# Editing a nanobody against a Clostridiaceae nucleotidyltransferase family protein

The surface covered by the nanobody spanned strands, loops and helices of its target, a nucleotidyltransferase family protein from Clostridiaceae. There, a cluster of acidic side chains lay beside a largely hydrophobic patch.

Target sequence: MQLINQLKEKRNEIHRIAKLYGVVKLCLFGSVVREEDNENSDVDFLVEFEEGRTLFDLIRLKQDLESLLNKPVDVVTEKSLHPLLREKIEIEAVQI

Starting nanobody: EVQLVESGGGLVQAGGSLRLSCVASGIGANLNLMAWYRQPPGNERDWVATIYKEIAVYADSVKGRFTVSRDNAKNTLYLQMNSLEPEDTATYYCWDQYRQIWGQGTLVTVSS

In silico complex, binder last:
Amino acid sequence: MQLINQLKEKRNEIHRIAKLYGVVKLCLFGSVVREEDNENSDVDFLVEFEEGRTLFDLIRLKQDLESLLNKPVDVVTEKSLHPLLREKIEIEAVQI
Amino acid sequence: EVQLVESGGGLVQAGGSLRLSCVASGIGANLNLMAWYRQPPGNERDWVATIYKEIAVYADSVKGRFTVSRDNAKNTLYLQMNSLEPEDTATYYCWDQYRQIWGQGTLVTVSS
């Protein structure tokens, strides 16, 4: 089973963790969406947080998702990205 | 504490090339979301390029001439600058977006 499908099977647990940290929009992107991942690949999430959340929420979200998925996780936010980089990432992003 | 140190700047004639390096050091250093900026003499700091892992985006003024890359084993970000023009004269800085830190800068002077 490809990694993207395994992530979709864990969707409910991923969303439960994301909700704890105030995530209001959650997308996958990167190699897992392009199906170019291997055993060493990170799982990349593009997120939008509710107002008032901080870098601590991002760090804890990353840590909890790493524990759930047993893989490295990177979390980026739309508002922190340069507009041109955001555009490229959003083209491939898949809401989960 | 993570620190960024740029190097590779210098004097080069128009049409020439330079490769800048930005070495990240310290516990927890990584180069996943990085950028290059430049500050021309007497001007504000301008965005040059941003890289997230293997995805890179460039300012229109440098697109096709500059390439960002990195070597994760060495915690080093690179900026390959080709077809340099006098307008590229500036102090170049690397920027770690996650940590919100700047390097010290390296000066590039392009003579005509």

Residues are numbered sequentially along each chain, not by an antibody scheme. All structures and binding effects described here were computed, not measured.

## Round 1: Y52->T

With Y52->T in CDR2, the binder was predicted to be a looser partner than the starting design. The tyrosine had rested against target F29, D44, V76 and L85 and hydrogen-bonded to D44. The variant had no reliable pose, perhaps because threonine keeps a hydroxyl but lacks the ring's reach and surface.

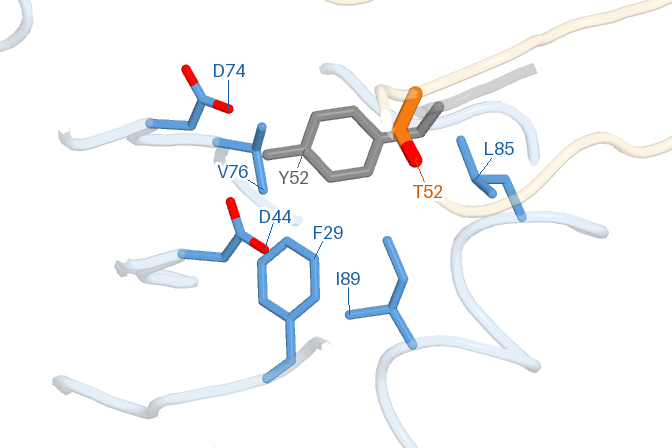
Y52->T near target F29, D44 and V76, with the old side chain gray, the new one orange and target residues blue. Throughout, dashed lines are the polar contacts of just the one model drawn; the description keeps to bonds found in a majority of the models.

## Round 2: K53->S

The binder with K53->S in CDR2 was a weaker predicted hit than the starting design. Lysine had formed salt bridges with target D42, D44 and D74. A short, neutral serine cannot replace these, which may explain why the variant could not be placed with confidence.

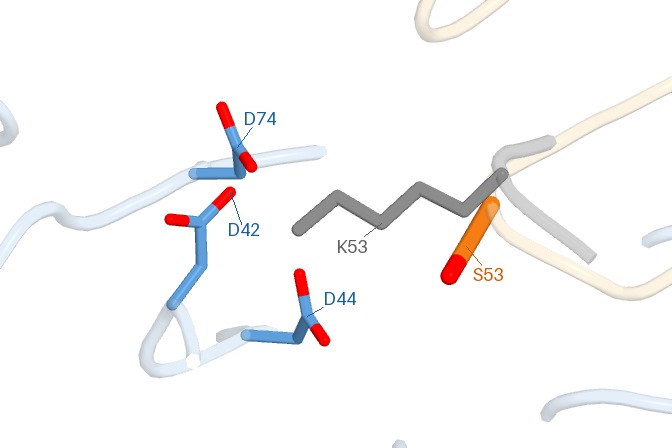
K53->S laid onto the earlier design's pose, beside target D42, D44 and D74.

## Round 3: Q97->G

When Q97->G was put into CDR3, predicted affinity roughly held, and the edit was not kept. Glutamine had lain against target S80 and hydrogen-bonded to its backbone, whereas glycine only grazed it. Binder W95 gained contact with target S80 and binder R99 with target L55, while binder Y98 switched its hydrogen bond from the target's V75 backbone to D74. Binder I55 lost target K88. Gains and losses may have cancelled.

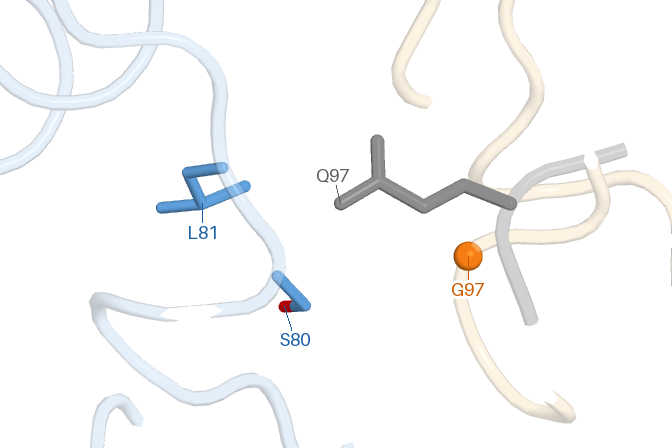
Q97->G beside target S80 and L81.

## Round 4: L33->V

Following L33->V in CDR1, the binder was expected to bind about as tightly as the starting design, which was retained. Valine kept leucine's contact with target L81 and added V76. Binder Y98 traded target V75 and V76 for L55, and binder N32 lost its hydrogen bond to target D74, suggesting rearrangement without net benefit.

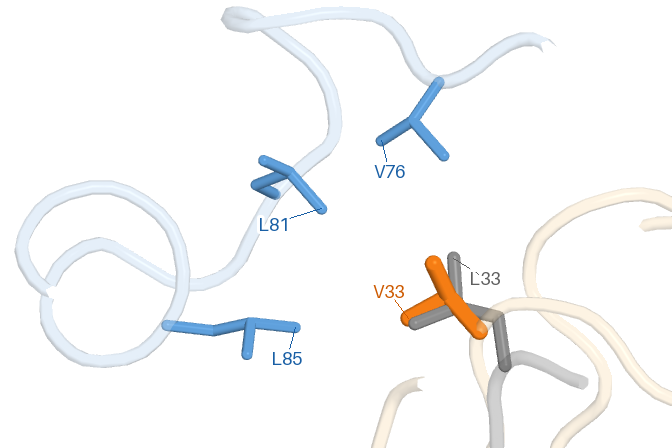
L33->V among target V76, L81 and L85.

## Round 5: Y52->R

Introduced into the starting design, Y52->R impaired predicted binding. Arginine could in principle pair with target D44, but no dependable pose emerged. Its flexible, charged side chain was probably a poor substitute for a ring against target F29 and V76.

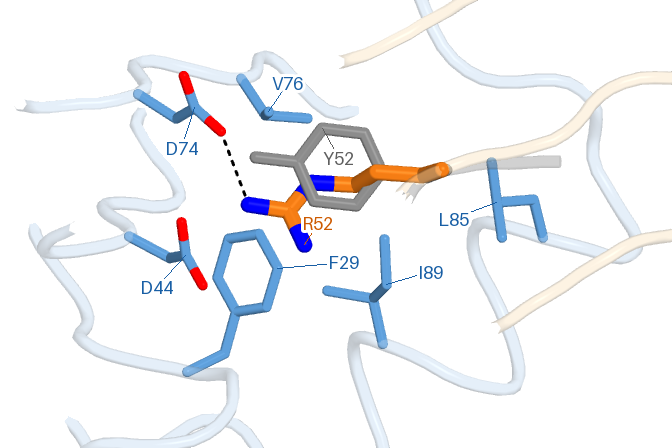
Y52->R near target F29, D44 and V76.

## Round 6: K53->R

With K53->R, the binder was modelled as a looser partner than the starting design, and its placement became uncertain. Positive charge was conserved, so the target's D42, D44 and D74 cluster may also require the compact geometry of lysine's ammonium group.

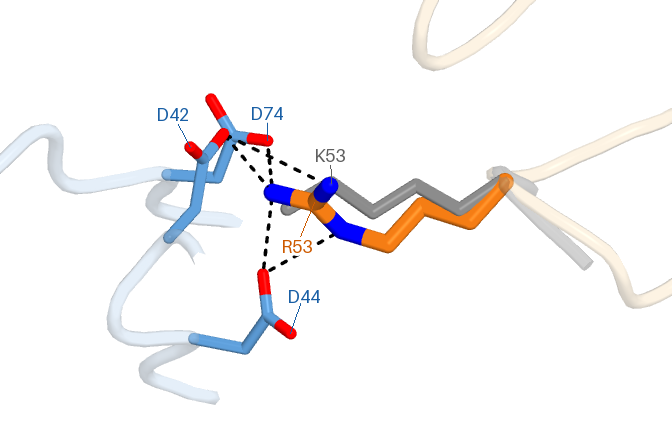
K53->R beside target D42, D44 and D74.

## Round 7: Q97->R

The binder with Q97->R was a weaker predicted hit than the starting design, which remained the best design so far. No trustworthy pose showed what replaced glutamine's contacts with target S80, although a larger, charged residue may have been hard to accommodate there.

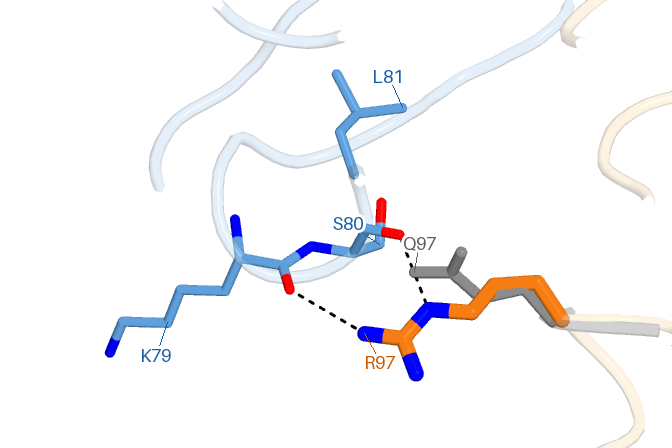
Q97->R near target K79, S80 and L81.

## Round 8: L31->T and L33->V

When L31->T and L33->V were put into CDR1 together, predicted affinity rose, and both were carried forward. Binder position 31 had no consistent target contact before or after, position 33 still touched target L81, and binder N32 lost its hydrogen bond to target D74. These contacts did not explain the gain. Since L33->V alone had been neutral, L31->T probably contributed, by itself or in combination.

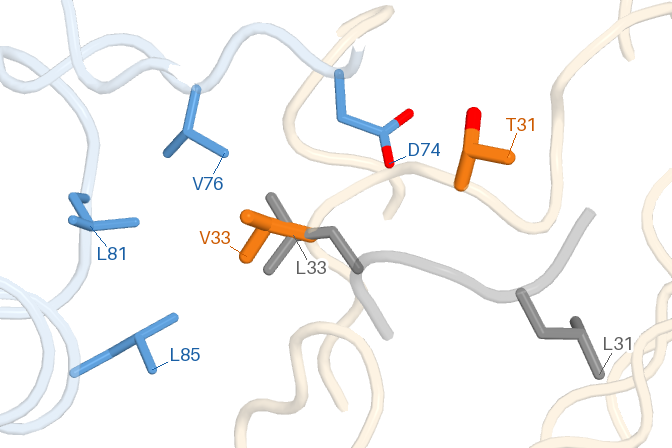
L31->T and L33->V with target D74, V76, L81 and L85.

## Round 9: Q97->G

Following Q97->G, the binder was predicted to bind far more tightly than the best design so far, and the edit was kept. In this background glutamine had leaned on target L81. Glycine only brushed target S80, but binder V33 and W95 both gained contact with that serine. Removing the side chain plausibly let its neighbours settle closer. The same edit had been neutral in round 3, so its value apparently depended on the edited CDR1.

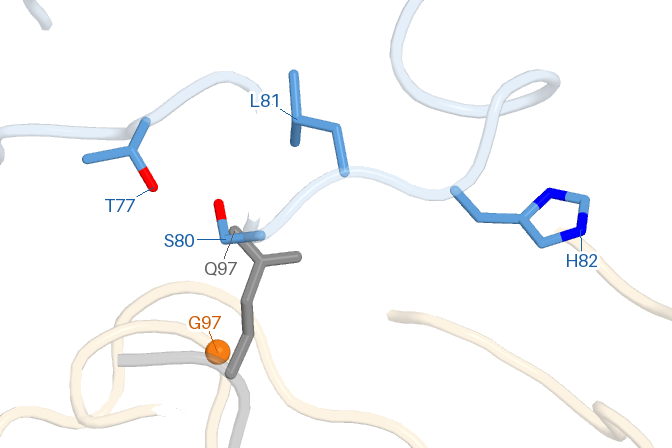
Q97->G near target T77, S80, L81 and H82.

## Round 10: Y52->V and Y58->K

Introduced together into CDR2, Y52->V and Y58->K severely impaired predicted binding relative to the round 9 design, leaving no reliable pose. Binder Y52 had engaged target F29, D44 and V76, whereas binder Y58 had only skimmed target L84. Losing Y52 was the likelier cause, but the edits were not separated.

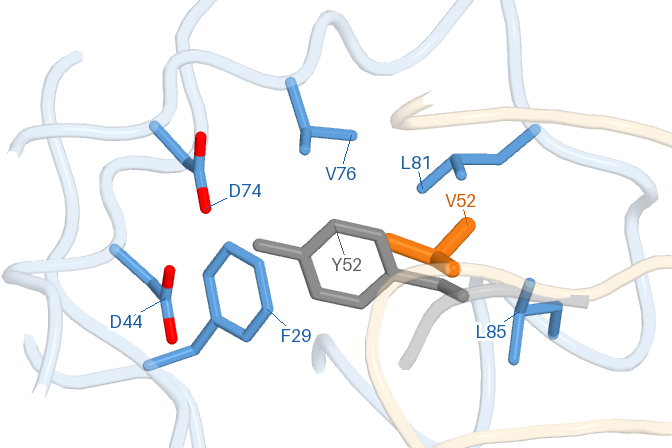
Y52->V near target F29, D44 and V76.

## Round 11: Y52->W and V57->M

With Y52->W and V57->M, the binder was predicted to be a much looser partner than the best design so far, and its position was unresolved. Tryptophan is aromatic but bulkier, and lacks tyrosine's hydroxyl for bonding to target D44. Methionine might have crowded target L84, L85 and K88, where valine had fitted. Either edit or both could have been responsible.

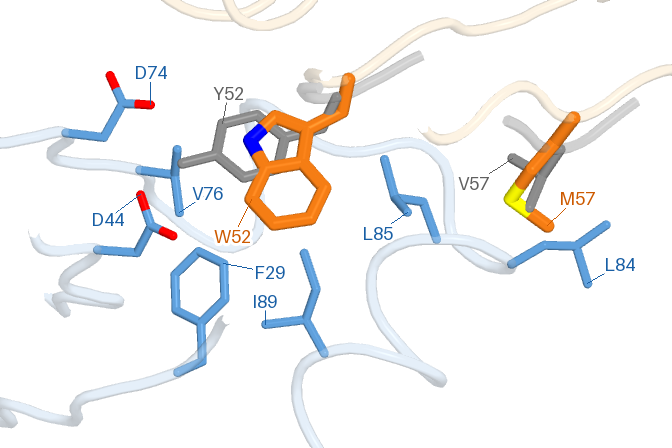
Y52->W and V57->M with target F29, D44, L84 and L85.

## Round 12: N30->K and G97->E

The binder with N30->K in CDR1 and G97->E in CDR3 was a far weaker predicted hit than the best design so far. The original residues had lightly touched target K62 and S80, respectively, and the variant found no convincing pose. Repulsion from K62 and crowding at S80 were both plausible, but could not be distinguished.

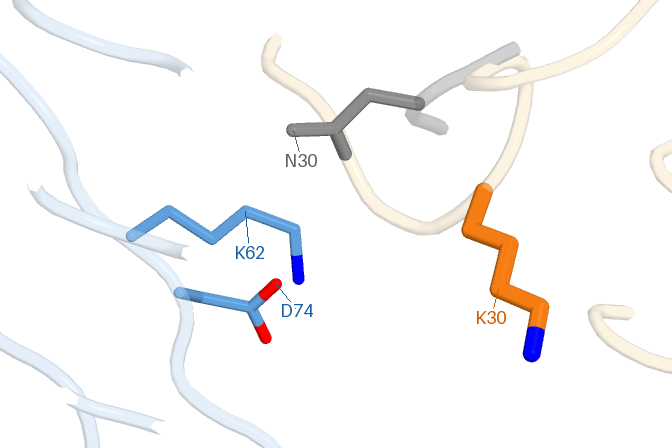
N30->K near target K62 and D74.

## Round 13: Y52->R

When Y52->R was put into the round 9 design, computed affinity fell sharply. Tyrosine's contacts with target F29, D44 and V76 gave way to an uncertain placement. As in round 5, a charge complementary to D44 seemed unable to compensate for the ring.

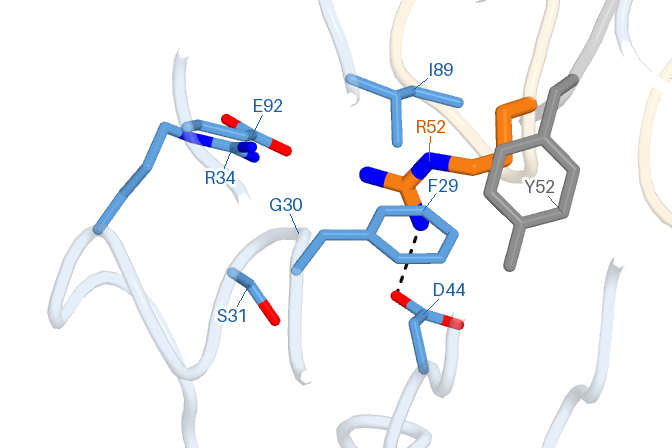
Y52->R with target F29, R34, D44 and E92.

## Round 14: Y52->D

Following Y52->D, the binder was expected to bind far less tightly than the best design so far, and could not be reliably positioned. Aspartate would remove the ring from target F29 and V76 and bring negative charge near target D44, the former hydrogen-bond partner.

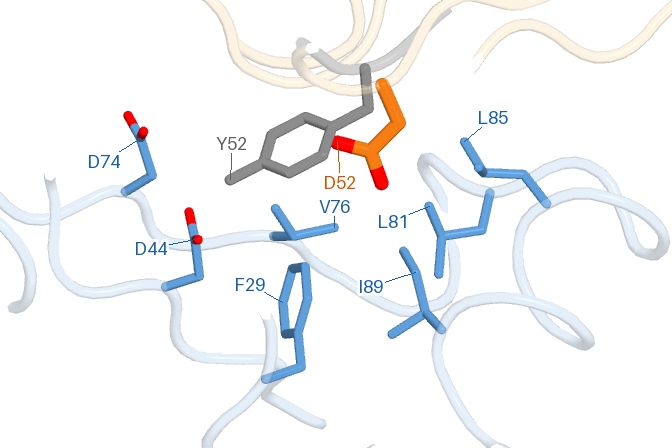
Y52->D laid onto the earlier design's pose, near target F29, D44 and V76.

## Round 15: Y98->L

Introduced into CDR3, Y98->L improved predicted binding over the round 9 design and was carried forward. Leucine lay against target L55 and L58, as tyrosine had, while binder R99 lost contact with L55. A smaller aliphatic side chain may have suited these helical leucines better, although the contacts alone did not account for the gain.

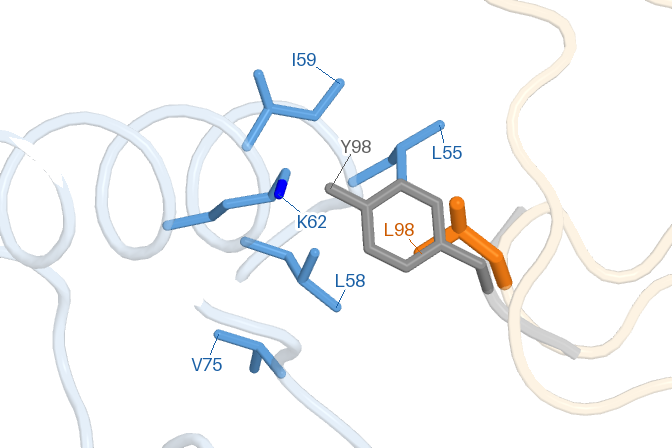
Y98->L beside target L55, L58 and I59.

## Round 16: Y52->S

With Y52->S, the binder was modelled as a much looser partner than the round 15 design. It adopted a different pose, in which serine hydrogen-bonded to target Y21 and D64 instead of meeting F29, D44 and V76. These new bonds probably reflected the loss of an anchor at the original site.

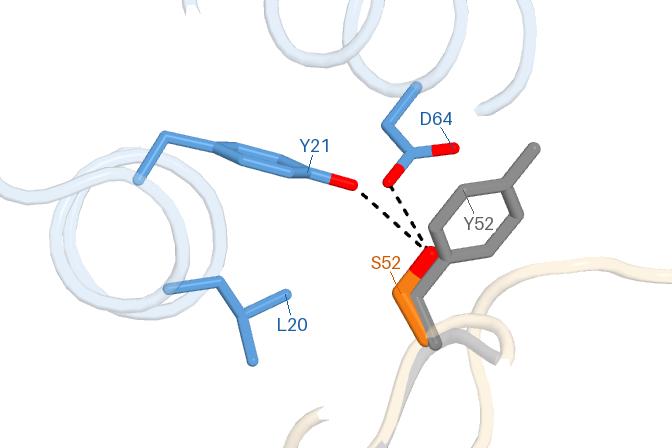
Y52->S with the old binder laid onto the new pose, near target L20, Y21 and D64.

## Round 17: G97->D

The binder with G97->D was a far weaker predicted hit than the best design so far. Aspartate pressed against target S80 and hydrogen-bonded to it, and binder Y52 gained target L85. However, binder V33 and W95 lost S80, and binder Q100 lost target K79. A side chain here apparently displaced more useful packing than it supplied.

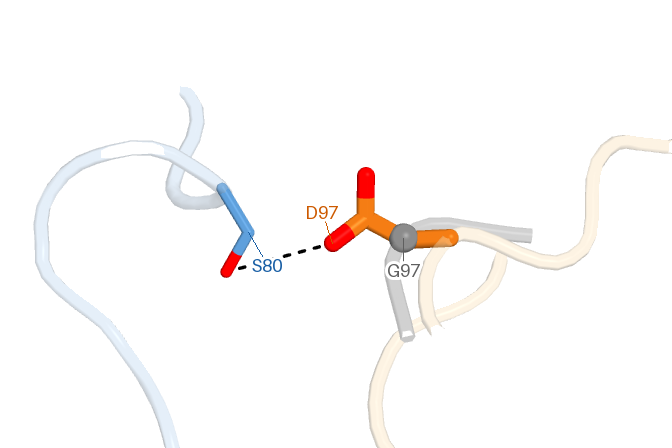
G97->D beside target S80.

## Round 18: I55->M

When I55->M was put into CDR2, predicted affinity rose above that of the round 15 design, and the edit was kept. Isoleucine had touched target L85, whereas methionine also reached F29 and I89, suggesting that its longer, flexible chain filled this hydrophobic patch better. In CDR1, binder N30 settled against target K62 and took over from binder N32 in hydrogen-bonding to the target's V75 backbone. The backbone of binder T31 also bonded to target D74.

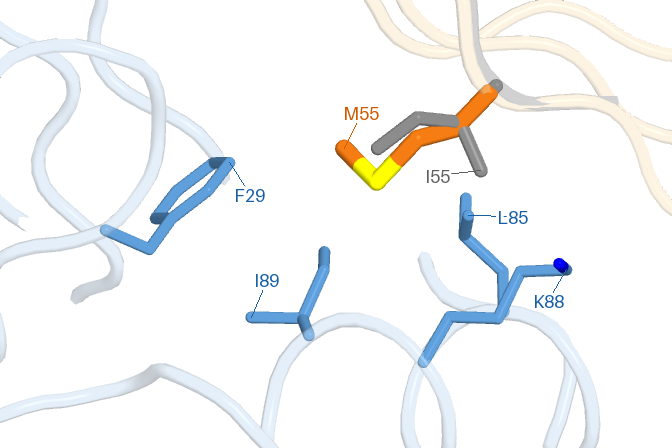
I55->M among target F29, L85, K88 and I89.

## Round 19: Y52->E

Following Y52->E, the binder was predicted to bind far less tightly than the round 18 design, and the edit was discarded. No credible pose remained. Like aspartate, glutamate probably repelled target D44 while failing to cover F29 and V76.

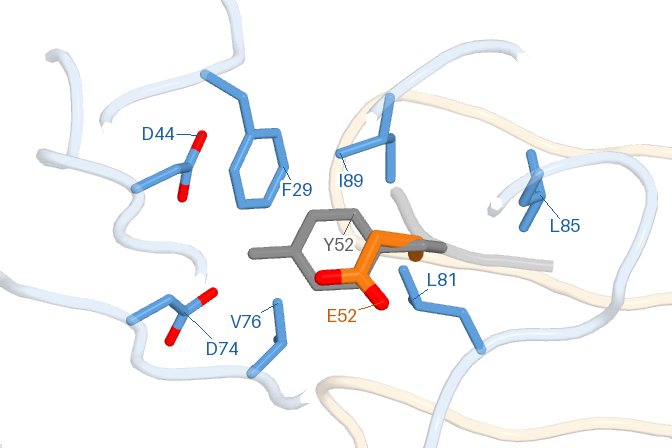
Y52->E near target F29, D44 and V76.

## The final design and what the target wants

The best design overall came from round 18 and carried L31->T, L33->V, I55->M, Q97->G and Y98->L. It was predicted to bind far better than the starting nanobody, with a confidently modelled interface.

Final sequence: EVQLVESGGGLVQAGGSLRLSCVASGIGANTNVMAWYRQPPGNERDWVATIYKEMAVYADSVKGRFTVSRDNAKNTLYLQMNSLEPEDTATYYCWDGLRQIWGQGTLVTVSS

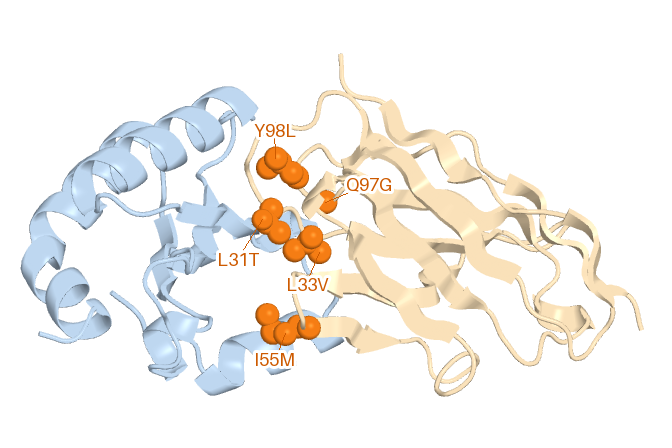
The final complex, with the target pale blue, the binder pale orange and side chains that differ from the start as orange spheres.

The predictions favored an interface anchored by CDR2. Binder position 52 called for tyrosine, which combined packing against target F29 and V76 with a hydrogen bond to D44. Binder position 53 called for lysine facing target D42, D44 and D74. Every variant replacing either fared worse, even with a conservative substitute.

Around this anchor, the predictions favored hydrophobic side chains: methionine at binder position 55 for target F29, L85 and I89, and leucine at position 98 for target L55 and L58. Glycine was preferred at binder position 97 once T31 and V33 were present, apparently letting binder V33 and W95 approach target S80. In the final model, binder T31 hydrogen-bonded to target D74, binder E54 paired with target R34, and binder W47 and V57 covered target L84, although these contacts were not tested individually.

The predictions argued against replacing binder Y52 or K53, placing a charged side chain at position 97, or gaining a hydrogen bond at the cost of the surrounding packing.